Changing a minibinder for a bacterial sensory transduction regulator

The target, a sensory transduction regulator from Alphaproteobacteria or one domain of it: MELLAQEAVLSDNPLDLLEELVSANDWIHDRSSDSELVAQVSGQWCDYHICSVWQSDLGAMYISCQLDVRVPAAKRAAVHELLALANERLWLGHFDLASEEGALVFRHTIPLRGARGIAVEQLEDTVDTALLECDRVYPALQMVIWGNQPVGEAIAAAMMDTVGEA

The starting binder, 72 residues long: MSRRSRYTLEQLIEIFRLLIKAFKDNGIPTDKIDGDKYGVVLDDDFNVLKATKEGLAELIRFAFKYQRDYFQ

The two are predicted to dock like this:
């Protein structure tokens, strides 16, 4: 008698769990390879493109969420300032501006070496945070790029009601 | 993962006010901003007189897309 090696614990690829999660949410997605999954998510203000890569040589899961915006060269310094302030408040992940392309991306890497796989709650927290924070930053981003708003005023108007002095 | 608005109505009104200002400052036509399609009542200056959170959020979402498309 042979044992079937189909237990969830035997999956060493965390993209399998991510694929279950995006499927459960009915997101359009494509498992483009064993090491890559992409998904499109309709966010509060725009569509987001999630890309996740299993970096098996590092034992780490990379997750990115790209906002539907292209930052003009003239506004990249102001956007860098906005992202620096937005990143201070994040409990995980960070926003990057890919300055050559003007693309704005939320990124996080989950190291799993020495772990027995990824917990569903860990993955859910990561994806939920990426989507929530992209929703939160998007109006401030638009105010800085097209509205000529100073970064501090954009944050105050769009990202928080009453932060108060921290 | 729910796609529900996480904003108060007051936050949405302020976002909308600044978005309209950005349209005017950049010369983007405001005639495409049709509150009636979203159950949002606007005066002639685009002040929000009545709205649900969901309606105003969808109007704002439309306006963001229109702005992105305008500058492409």
């Amino acid at each position: 008698m042979e044992l079937l090696a189909q237990e969830a614990v035997l999956s060493d690829n965390p993209l399998d769990l991510l694929e279950e999660l995006v499927s459960a949410n009915d997101w359009i997605h494509d498992r483009s390879s064993d090491s890559e999954l992409v998904a499109q998510v309709s966010g509060q203000w725009c569509d987001y493109h999630i890309c996740s890569v299993w970096q098996s040589d590092l034992g780490a899961m990379y997750i990115s969420c790209q906002l539907d915006v292209r930052v003009p060269a003239a506004k990249r310094a102001a956007v860098h300032e906005l992202l620096a302030l937005a990143n201070e408040r994040l409990w995980l992940g960070h926003f990057d501006l890919a300055s050559e392309e003007g693309a704005l991306v939320f990124r996080h890497t989950i190291p799993l070496r020495g772990a027995r796989g990824i917990a569903v709650e860990q993955l859910e927290d990561t994806v939920d945070t990426a989507l929530l924070e992209c929703d939160r930053v998007y109006p401030a981003l638009q105010m800085v790029i097209w509205g000529n708003q100073p970064v501090g005023e954009a944050i105050a108007a769009a990202m928080m009601d009453t932060v108060g002095e921290a | 993962m729910s796609r529900r608005s996480r904003y108060t109505l007051e936050q949405l009104i302020e976002i909308f006010r600044l978005l309209i200002k950005a349209f005017k400052d950049n010369g983007i036509p405001t005639d495409k901003i049709d509150g009636d399609k979203y159950g949002v009542v606007l005066d002639d200056d685009f002040n929000v007189l009545k709205a649900t959170k969901e309606g105003l959020a969808e109007l704002i979402r439309f306006a963001f897309k229109y702005q992105r498309d305008y500058f492409q």

The binder sets two helices and its N-terminal loop against a site that includes the target's loop around Gln44 and Trp45, its helix running through Asp135, Pro139 and Trp146, and the stretch near Ala158. All structures and binding outcomes here come from computer prediction rather than laboratory measurement. Each trial changes the best binder so far, called the parent, and is compared with it.

1. S2N changes a binder loop residue with no lasting target contact. R61E replaces helix 2's Arg61, which hydrogen-bonds to the target's Ser42, Gly43 and Gln44, lies against Gln44 and Trp45, and forms a salt bridge with Asp47. Is this variant likely to gain or lose affinity? Result: likely to lose it, so the parent stays. Asn2 makes no contact, and Glu61 keeps only Trp45. Turning an attraction to Asp47 into a repulsion may hurt in this parent, though the changes are not tested separately.

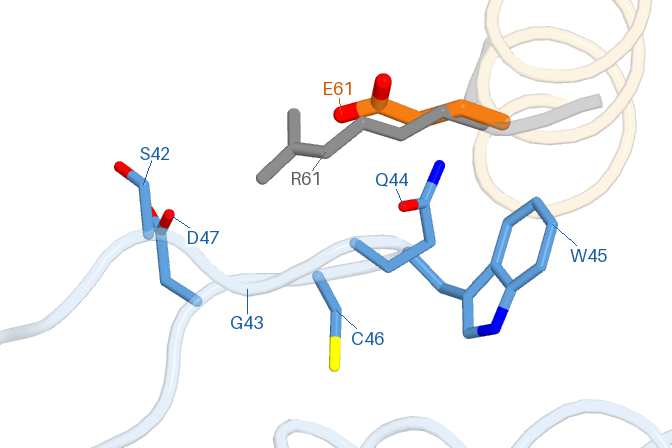
R61E beside target residues Ser42 to Asp47, with the old side chain gray, the new one orange and the target blue. Dashes in these pictures mark polar contacts in a single prediction; the text follows the consensus of the predictions, so the two can differ.

2. The binder's Ser5 grazes the target's Gln44, while Tyr7 packs against Trp45 and hydrogen-bonds to it and to the Asp135 backbone. Is predicted binding preserved, improved or reduced after S5T and Y7Q? Result: improved, and both changes are carried forward. Thr5 still only grazes Gln44, but Gln7 hydrogen-bonds to it, and the binder's Arg68 gains a bond to the Trp45 backbone. These polar links may outweigh the lost ring contacts.

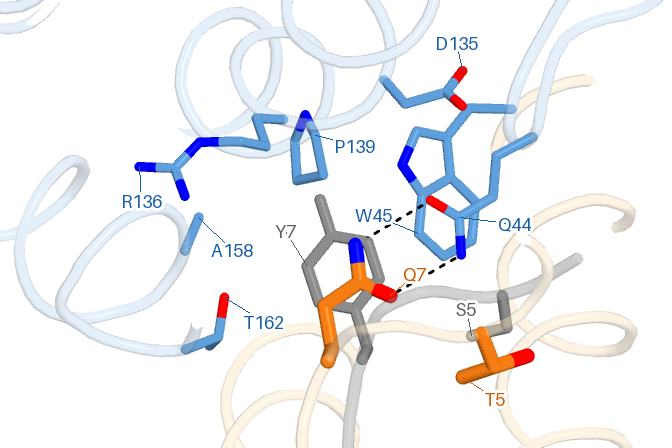
Y7Q and S5T with the target's Gln44, Trp45 and Asp135.

3. Q7F replaces the glutamine bonded to the target's Gln44. R68K shortens the binder's Arg68, which pairs with the target's Asp68 and hydrogen-bonds to Tyr138 and the Trp45 backbone. Are they likely to strengthen binding? Result: no, they are probably neutral, and neither is kept. Phe7 rests against Trp45, Asp135, Arg136 and Pro139, while Lys68 keeps just the Asp68 pairing. New packing may offset the lost hydrogen bonds.

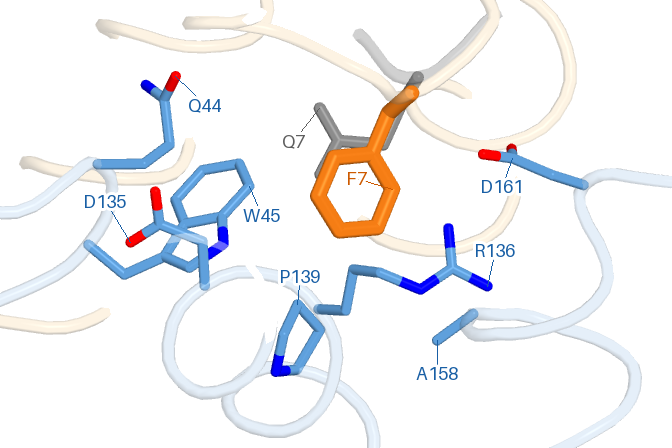
Q7F with the target's Gln44, Trp45, Asp135, Arg136 and Pro139.

4. On binder helix 2, Phe64 sits against the target's Trp45, Tyr138, Pro139 and Gln142, and Phe71 against Trp146. Are F64S and F71I predicted to weaken the interaction? Result: yes, severely, and both are dropped. The variant cannot be placed reliably on the target. A small, polar serine probably leaves a hydrophobic hollow unfilled, although losing the Phe71 ring could also contribute.

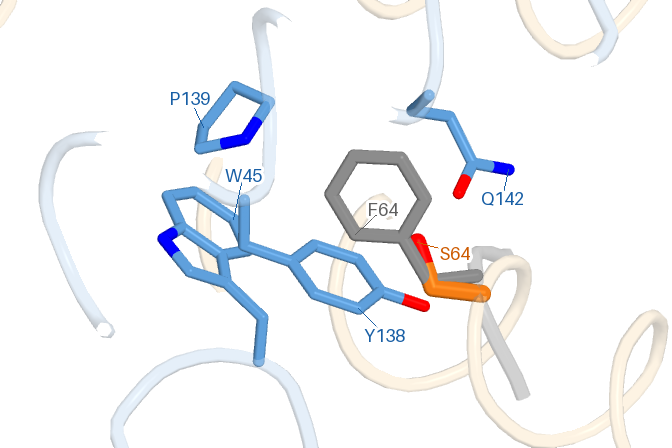
F64S with the target's Trp45, Tyr138, Pro139 and Gln142.

5. On binder helix 1, Glu14 touches the target's Ala157, and Ile15 nestles against Pro139, Met143 and Ala158. After E14P and I15R, does predicted binding go down? Result: yes, a long way, so the parent stands. No trustworthy binding position emerges. Proline tends to disrupt helices, and arginine brings charge to a nonpolar patch; either could be responsible.

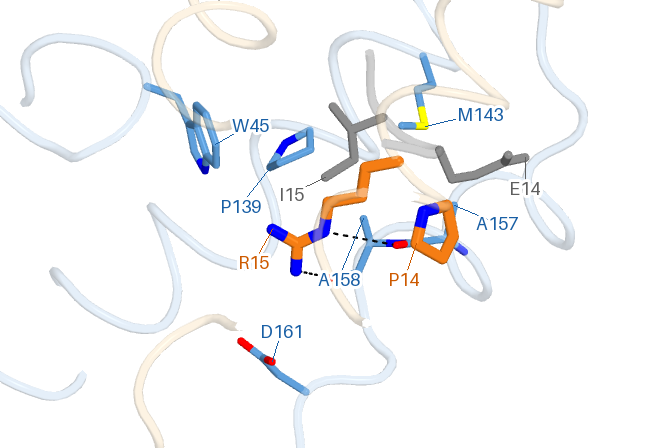
I15R and E14P with the target's Pro139, Met143, Ala157 and Ala158.

6. The binder's small Ala57, on helix 2, lies against the target's Trp45. Would you expect A57W to destabilise the complex? Result: yes, it likely does, and it is not kept. Trp57 touches Gln44 and Trp45 and bonds to the Gln44 backbone. However, the binder's Arg61 stops packing against Gln44, and Arg68 loses its bond to Trp45. The bulky ring seems to disturb its neighbours.

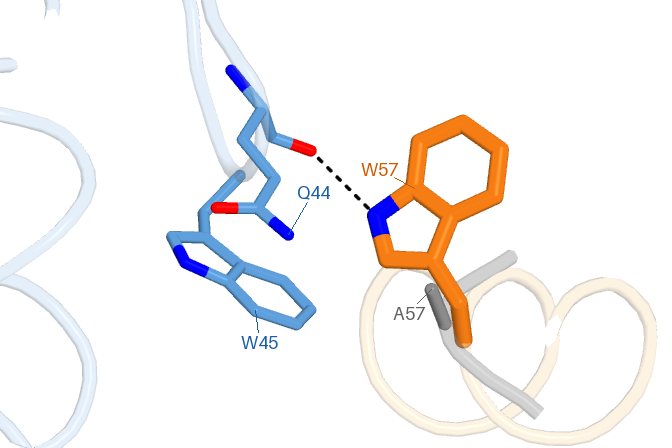
A57W with the target's Gln44 and Trp45.

7. Asn26, on binder helix 1, hydrogen-bonds to the backbone of the target's Trp146. Is N26I likely to gain or lose affinity? Result: likely to lose it, and Asn26 stays. Ile26 only brushes Trp146, and the binder's Arg68 lets go of the Trp45 backbone. Isoleucine's side chain cannot hydrogen-bond, which may be part of the cost.

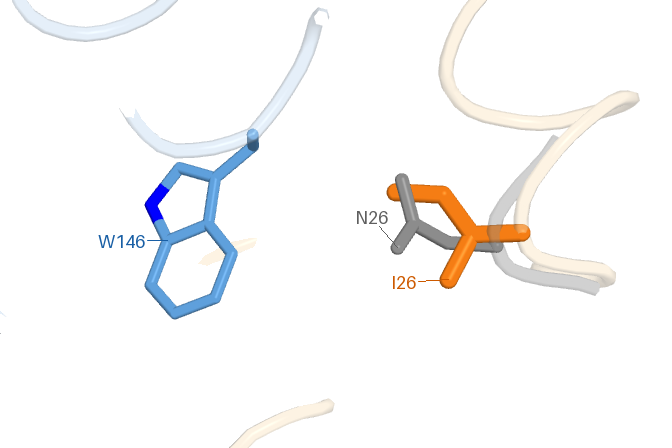
N26I with the target's Trp146.

8. The binder's Ile60 rests on the target's Trp45, and Phe64 fills the hollow lined by Trp45, Tyr138, Pro139 and Gln142. Is predicted binding preserved, improved or reduced by I60T and F64L? Result: preserved, with no change of parent. Both new residues keep those partners, suggesting that leucine can fill the hollow. The binder also shifts: Leu18 reaches the target's Glu153 and Ala157 and Lys21 bonds to Gln149, while Asn26, Ala57 and Arg61 lose contacts.

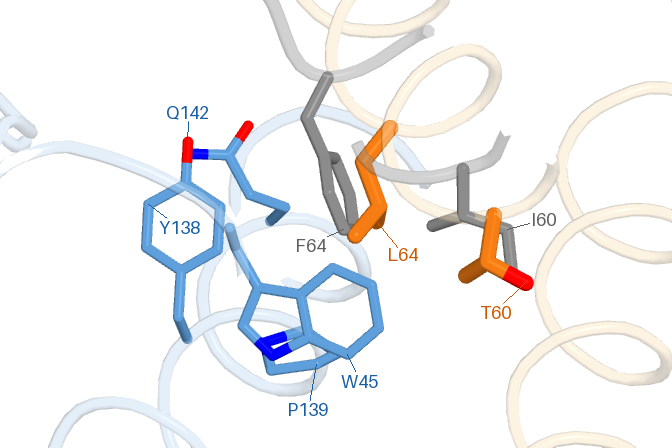
F64L and I60T with the target's Trp45, Tyr138, Pro139 and Gln142.

9. In this parent, Met1 has no stable target contact, while Arg68 engages the target's Trp45, Asp68 and Tyr138. Are M1L and R68L likely to strengthen binding? Result: no, they are probably neutral, and the parent stays. Leu1 remains unengaged. Leu68 gives up the polar links and leans on Trp146, and the binder's Arg61 picks up Cys46. Hydrophobic contact apparently can stand in for the salt bridge.

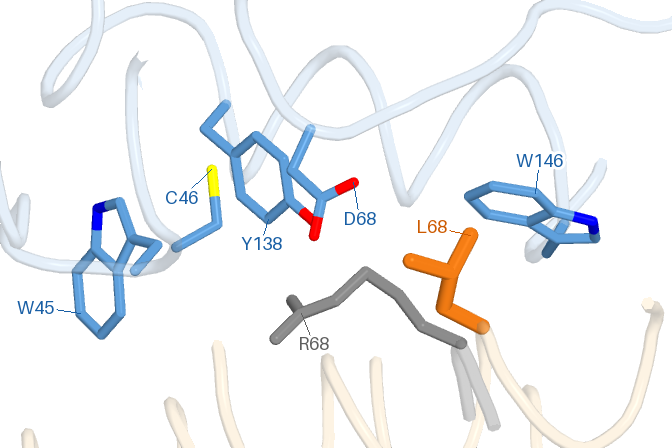
R68L with the target's Trp45, Asp68, Tyr138 and Trp146.

10. I60V removes a methyl group from the binder's Ile60, which packs against the target's Trp45. Is it predicted to weaken the interaction? Result: yes, and it is discarded. Val60 still meets Trp45, but the binder's Ala57 and Arg68 lose their contacts with that residue, and Gln67 loses its bond to Gln142. Helix 2 may sit less snugly, though size alone cannot explain it, since threonine is tolerated alongside F64L.

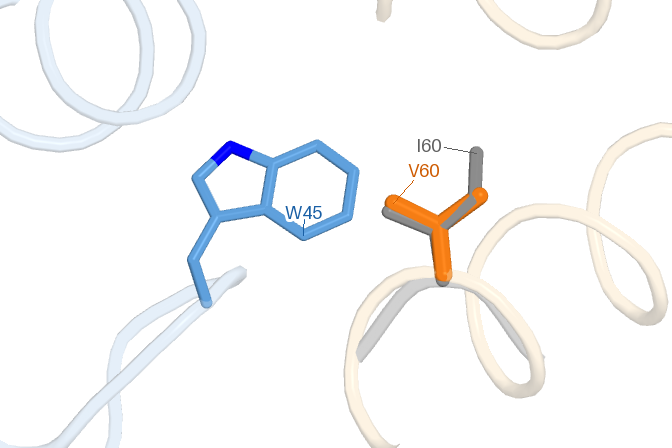
I60V with the target's Trp45.

11. Gln11, on binder helix 1, hydrogen-bonds to the backbone of the target's Met160 and touches Thr162. After Q11N, does predicted binding fall? Result: yes, it falls, so Gln11 remains. Asn11 touches Met160 without the hydrogen bond. One carbon shorter, it probably cannot bring its amide within reach.

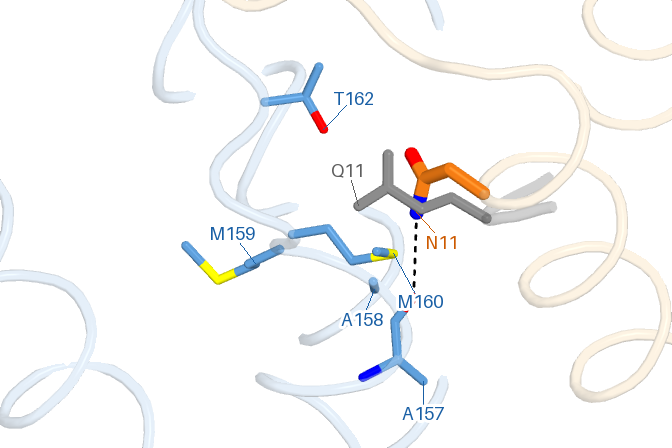
Q11N with the target's Met160 and Thr162.

12. The binder's Asn26 bonds to the target's Trp146 backbone, and Arg68 to Trp45, Asp68 and Tyr138. Would you expect N26R and R68S to destabilise the complex? Result: yes, that is likely, and neither is kept. Arg26 retains the backbone bond and adds contact with Asn148, while Ser68 trades all its partners for a hydrogen bond to Gln142. Serine may be too small here, but Arg26 could share the blame.

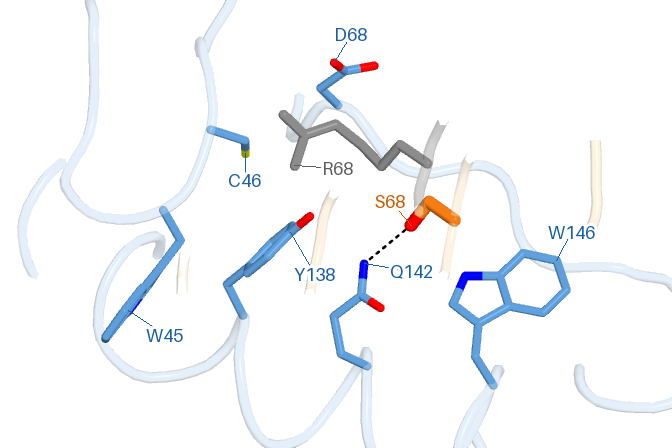
R68S with the target's Trp45, Asp68, Tyr138 and Gln142.

13. Leu12, on binder helix 1, packs against the target's Trp45. Is L12V likely to gain or lose affinity? Result: likely to lose it, leaving the parent in place. Val12 no longer holds contact with the target, although the binder's Ile15 now touches Trp45. A side chain that branches close to the backbone probably fits this spot less well.

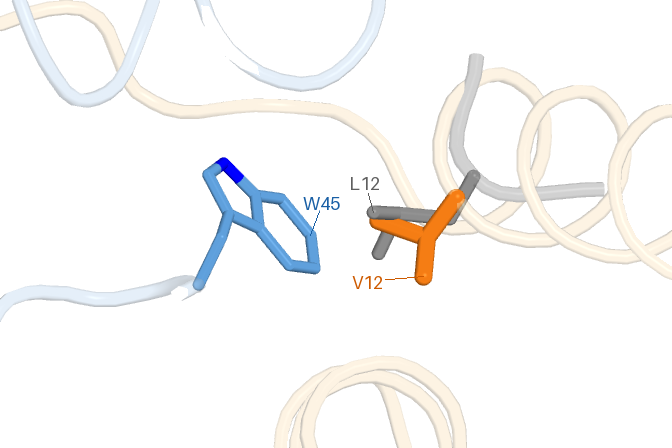
L12V with the target's Trp45.

14. Arg4, in the binder's loop, has no regular target partner, and Leu12 meets the target's Trp45. Is predicted binding preserved, improved or reduced after R4I and L12I? Result: reduced, and both are dropped. Ile4 skims Leu132, and Ile12 loses Trp45. The binder's Arg3 gains a salt bridge to Asp135, but Gln7 and Arg68 each lose a hydrogen bond. Isoleucine branches early, like valine, so position 12 may again be at fault.

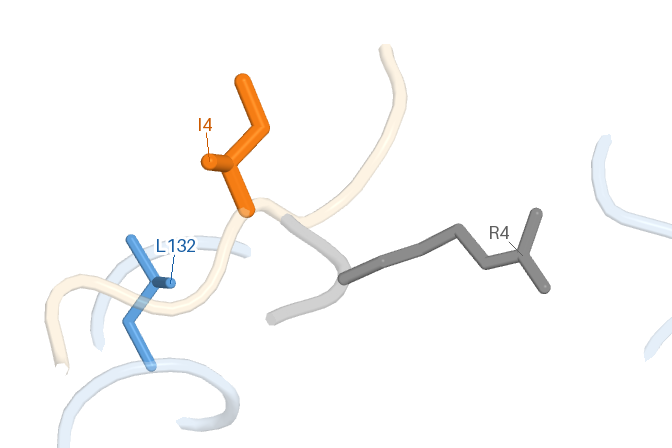
R4I near the target's Leu132, with the old binder laid onto the new pose.

15. The binder's Glu14 touches the target's Ala157, and Arg68 links to Trp45, Asp68 and Tyr138. Are E14D and R68V likely to strengthen binding? Result: no, they probably weaken it, so the parent stays. Asp14 loses its contact, and Val68 only skims Tyr138 and Gln142. Both may be too short, and both favor helices less than the residues they replace.

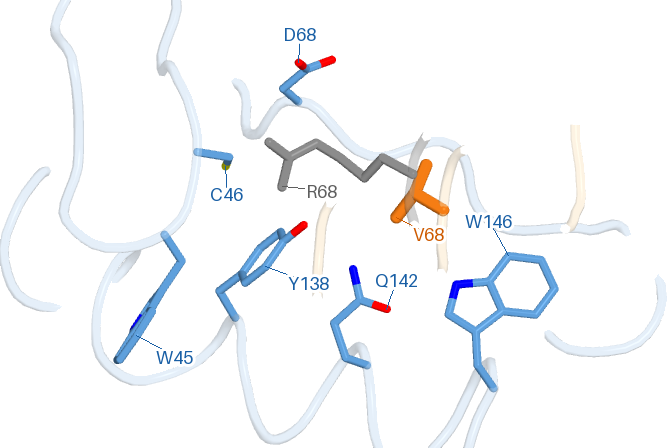
R68V with the target's Trp45, Asp68, Tyr138 and Gln142.

16. Thr8, in the binder's loop, touches the target's Glu165, and Ile15 covers Pro139, Met143 and Ala158. Are T8G and I15V predicted to weaken the interaction? Result: yes, and neither goes forward. Gly8 loses Glu165, while Val15 keeps the same partners. A floppier loop or a less fully covered patch could explain the loss.

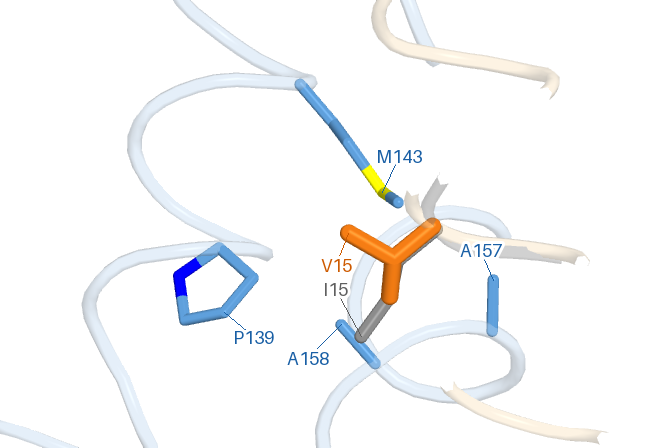
I15V with the target's Pro139, Met143 and Ala158.

17. Arg6, in the binder's loop, makes only glancing contact with the target's Leu132 and Thr162. After R6I, does predicted binding go down? Result: no, it goes up, and this variant becomes the parent. Ile6 settles against Leu132, Asp135 and Arg136, and the binder's Arg3 reaches Gln44. Isoleucine probably suits the nonpolar parts of these side chains, and it removes a positive charge near Arg136.

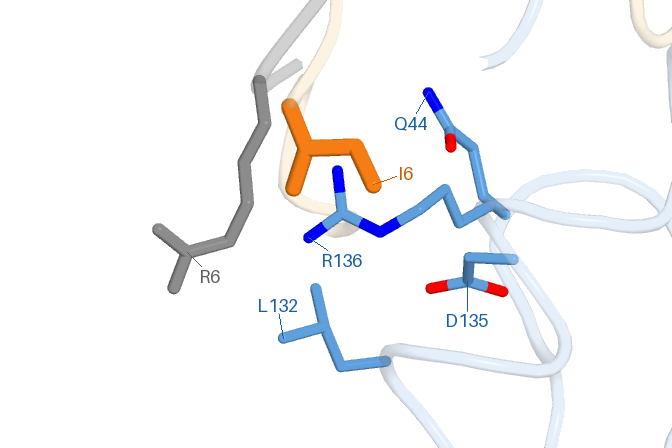
R6I with the target's Leu132, Asp135 and Arg136.

18. Leu19, on binder helix 1, has no persistent target contact. Arg61 bonds to the target's Ser42, Gly43 and Gln44 and packs against Gln44 and Trp45, but in this parent has no salt bridge to Asp47. Would you expect L19T and R61E to destabilise the complex? Result: no, it is likely stabilised, and both are kept. Thr19 stays off the target, and Glu61 touches only Trp45. The binder's Leu18, Ala22 and Asn26 gain contacts with Gln149 or Gly147, while Ile6 loses Leu132, Leu12 loses Trp45 and Ile15 loses Ala158. Helix 1 seems to resettle, but neither change can be credited alone. Compared with trial 1, the outcome suggests that R61E depends on its context.

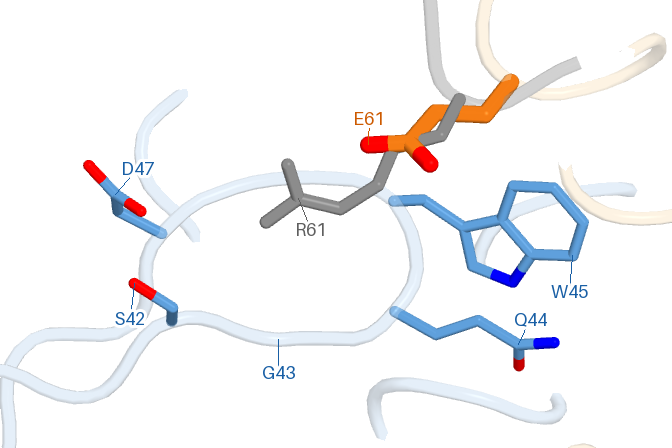
R61E with the target's Ser42, Gly43, Gln44, Trp45 and Asp47.

The best design carries S5T, R6I, Y7Q, L19T and R61E. It is predicted to bind far better than the start, with a confidently modelled interface.

Its sequence: MSRRTIQTLEQLIEIFRLTIKAFKDNGIPTDKIDGDKYGVVLDDDFNVLKATKEGLAELIEFAFKYQRDYFQ

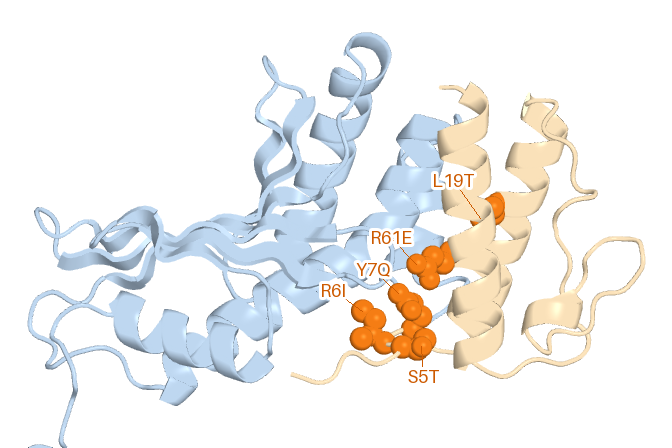
The final complex, with the target pale blue, the binder pale orange and side chains that differ from the start as orange spheres.

The predictions favor a hydrophobic center for this interface. Binder position 64 needs a large nonpolar side chain against the target's Trp45, Tyr138, Pro139 and Gln142: phenylalanine, or leucine when paired with Thr60. Isoleucine suits position 15 over Pro139 and Met143, and position 60 against Trp45. Leucine is preferred to valine or isoleucine at 12, although its direct contact is absent from the final model.

Around that center, they favor isoleucine at binder position 6 against the target's Asp135 and Arg136, glutamine at 7 bonding to Gln44, glutamine over asparagine at 11, and asparagine at 26 near Trp146 to Asn148. Position 68 appears to accept arginine, lysine or leucine, while variants with short serine or valine fare worse. Glutamate at 61 is favored only in the later parent, together with Thr19.

The predictions argue against bulk at 57 and against trimming well-seated side chains. Above all, they disfavor the pairs that put proline and charge at 14 and 15, or strip the aromatic rings from both 64 and 71.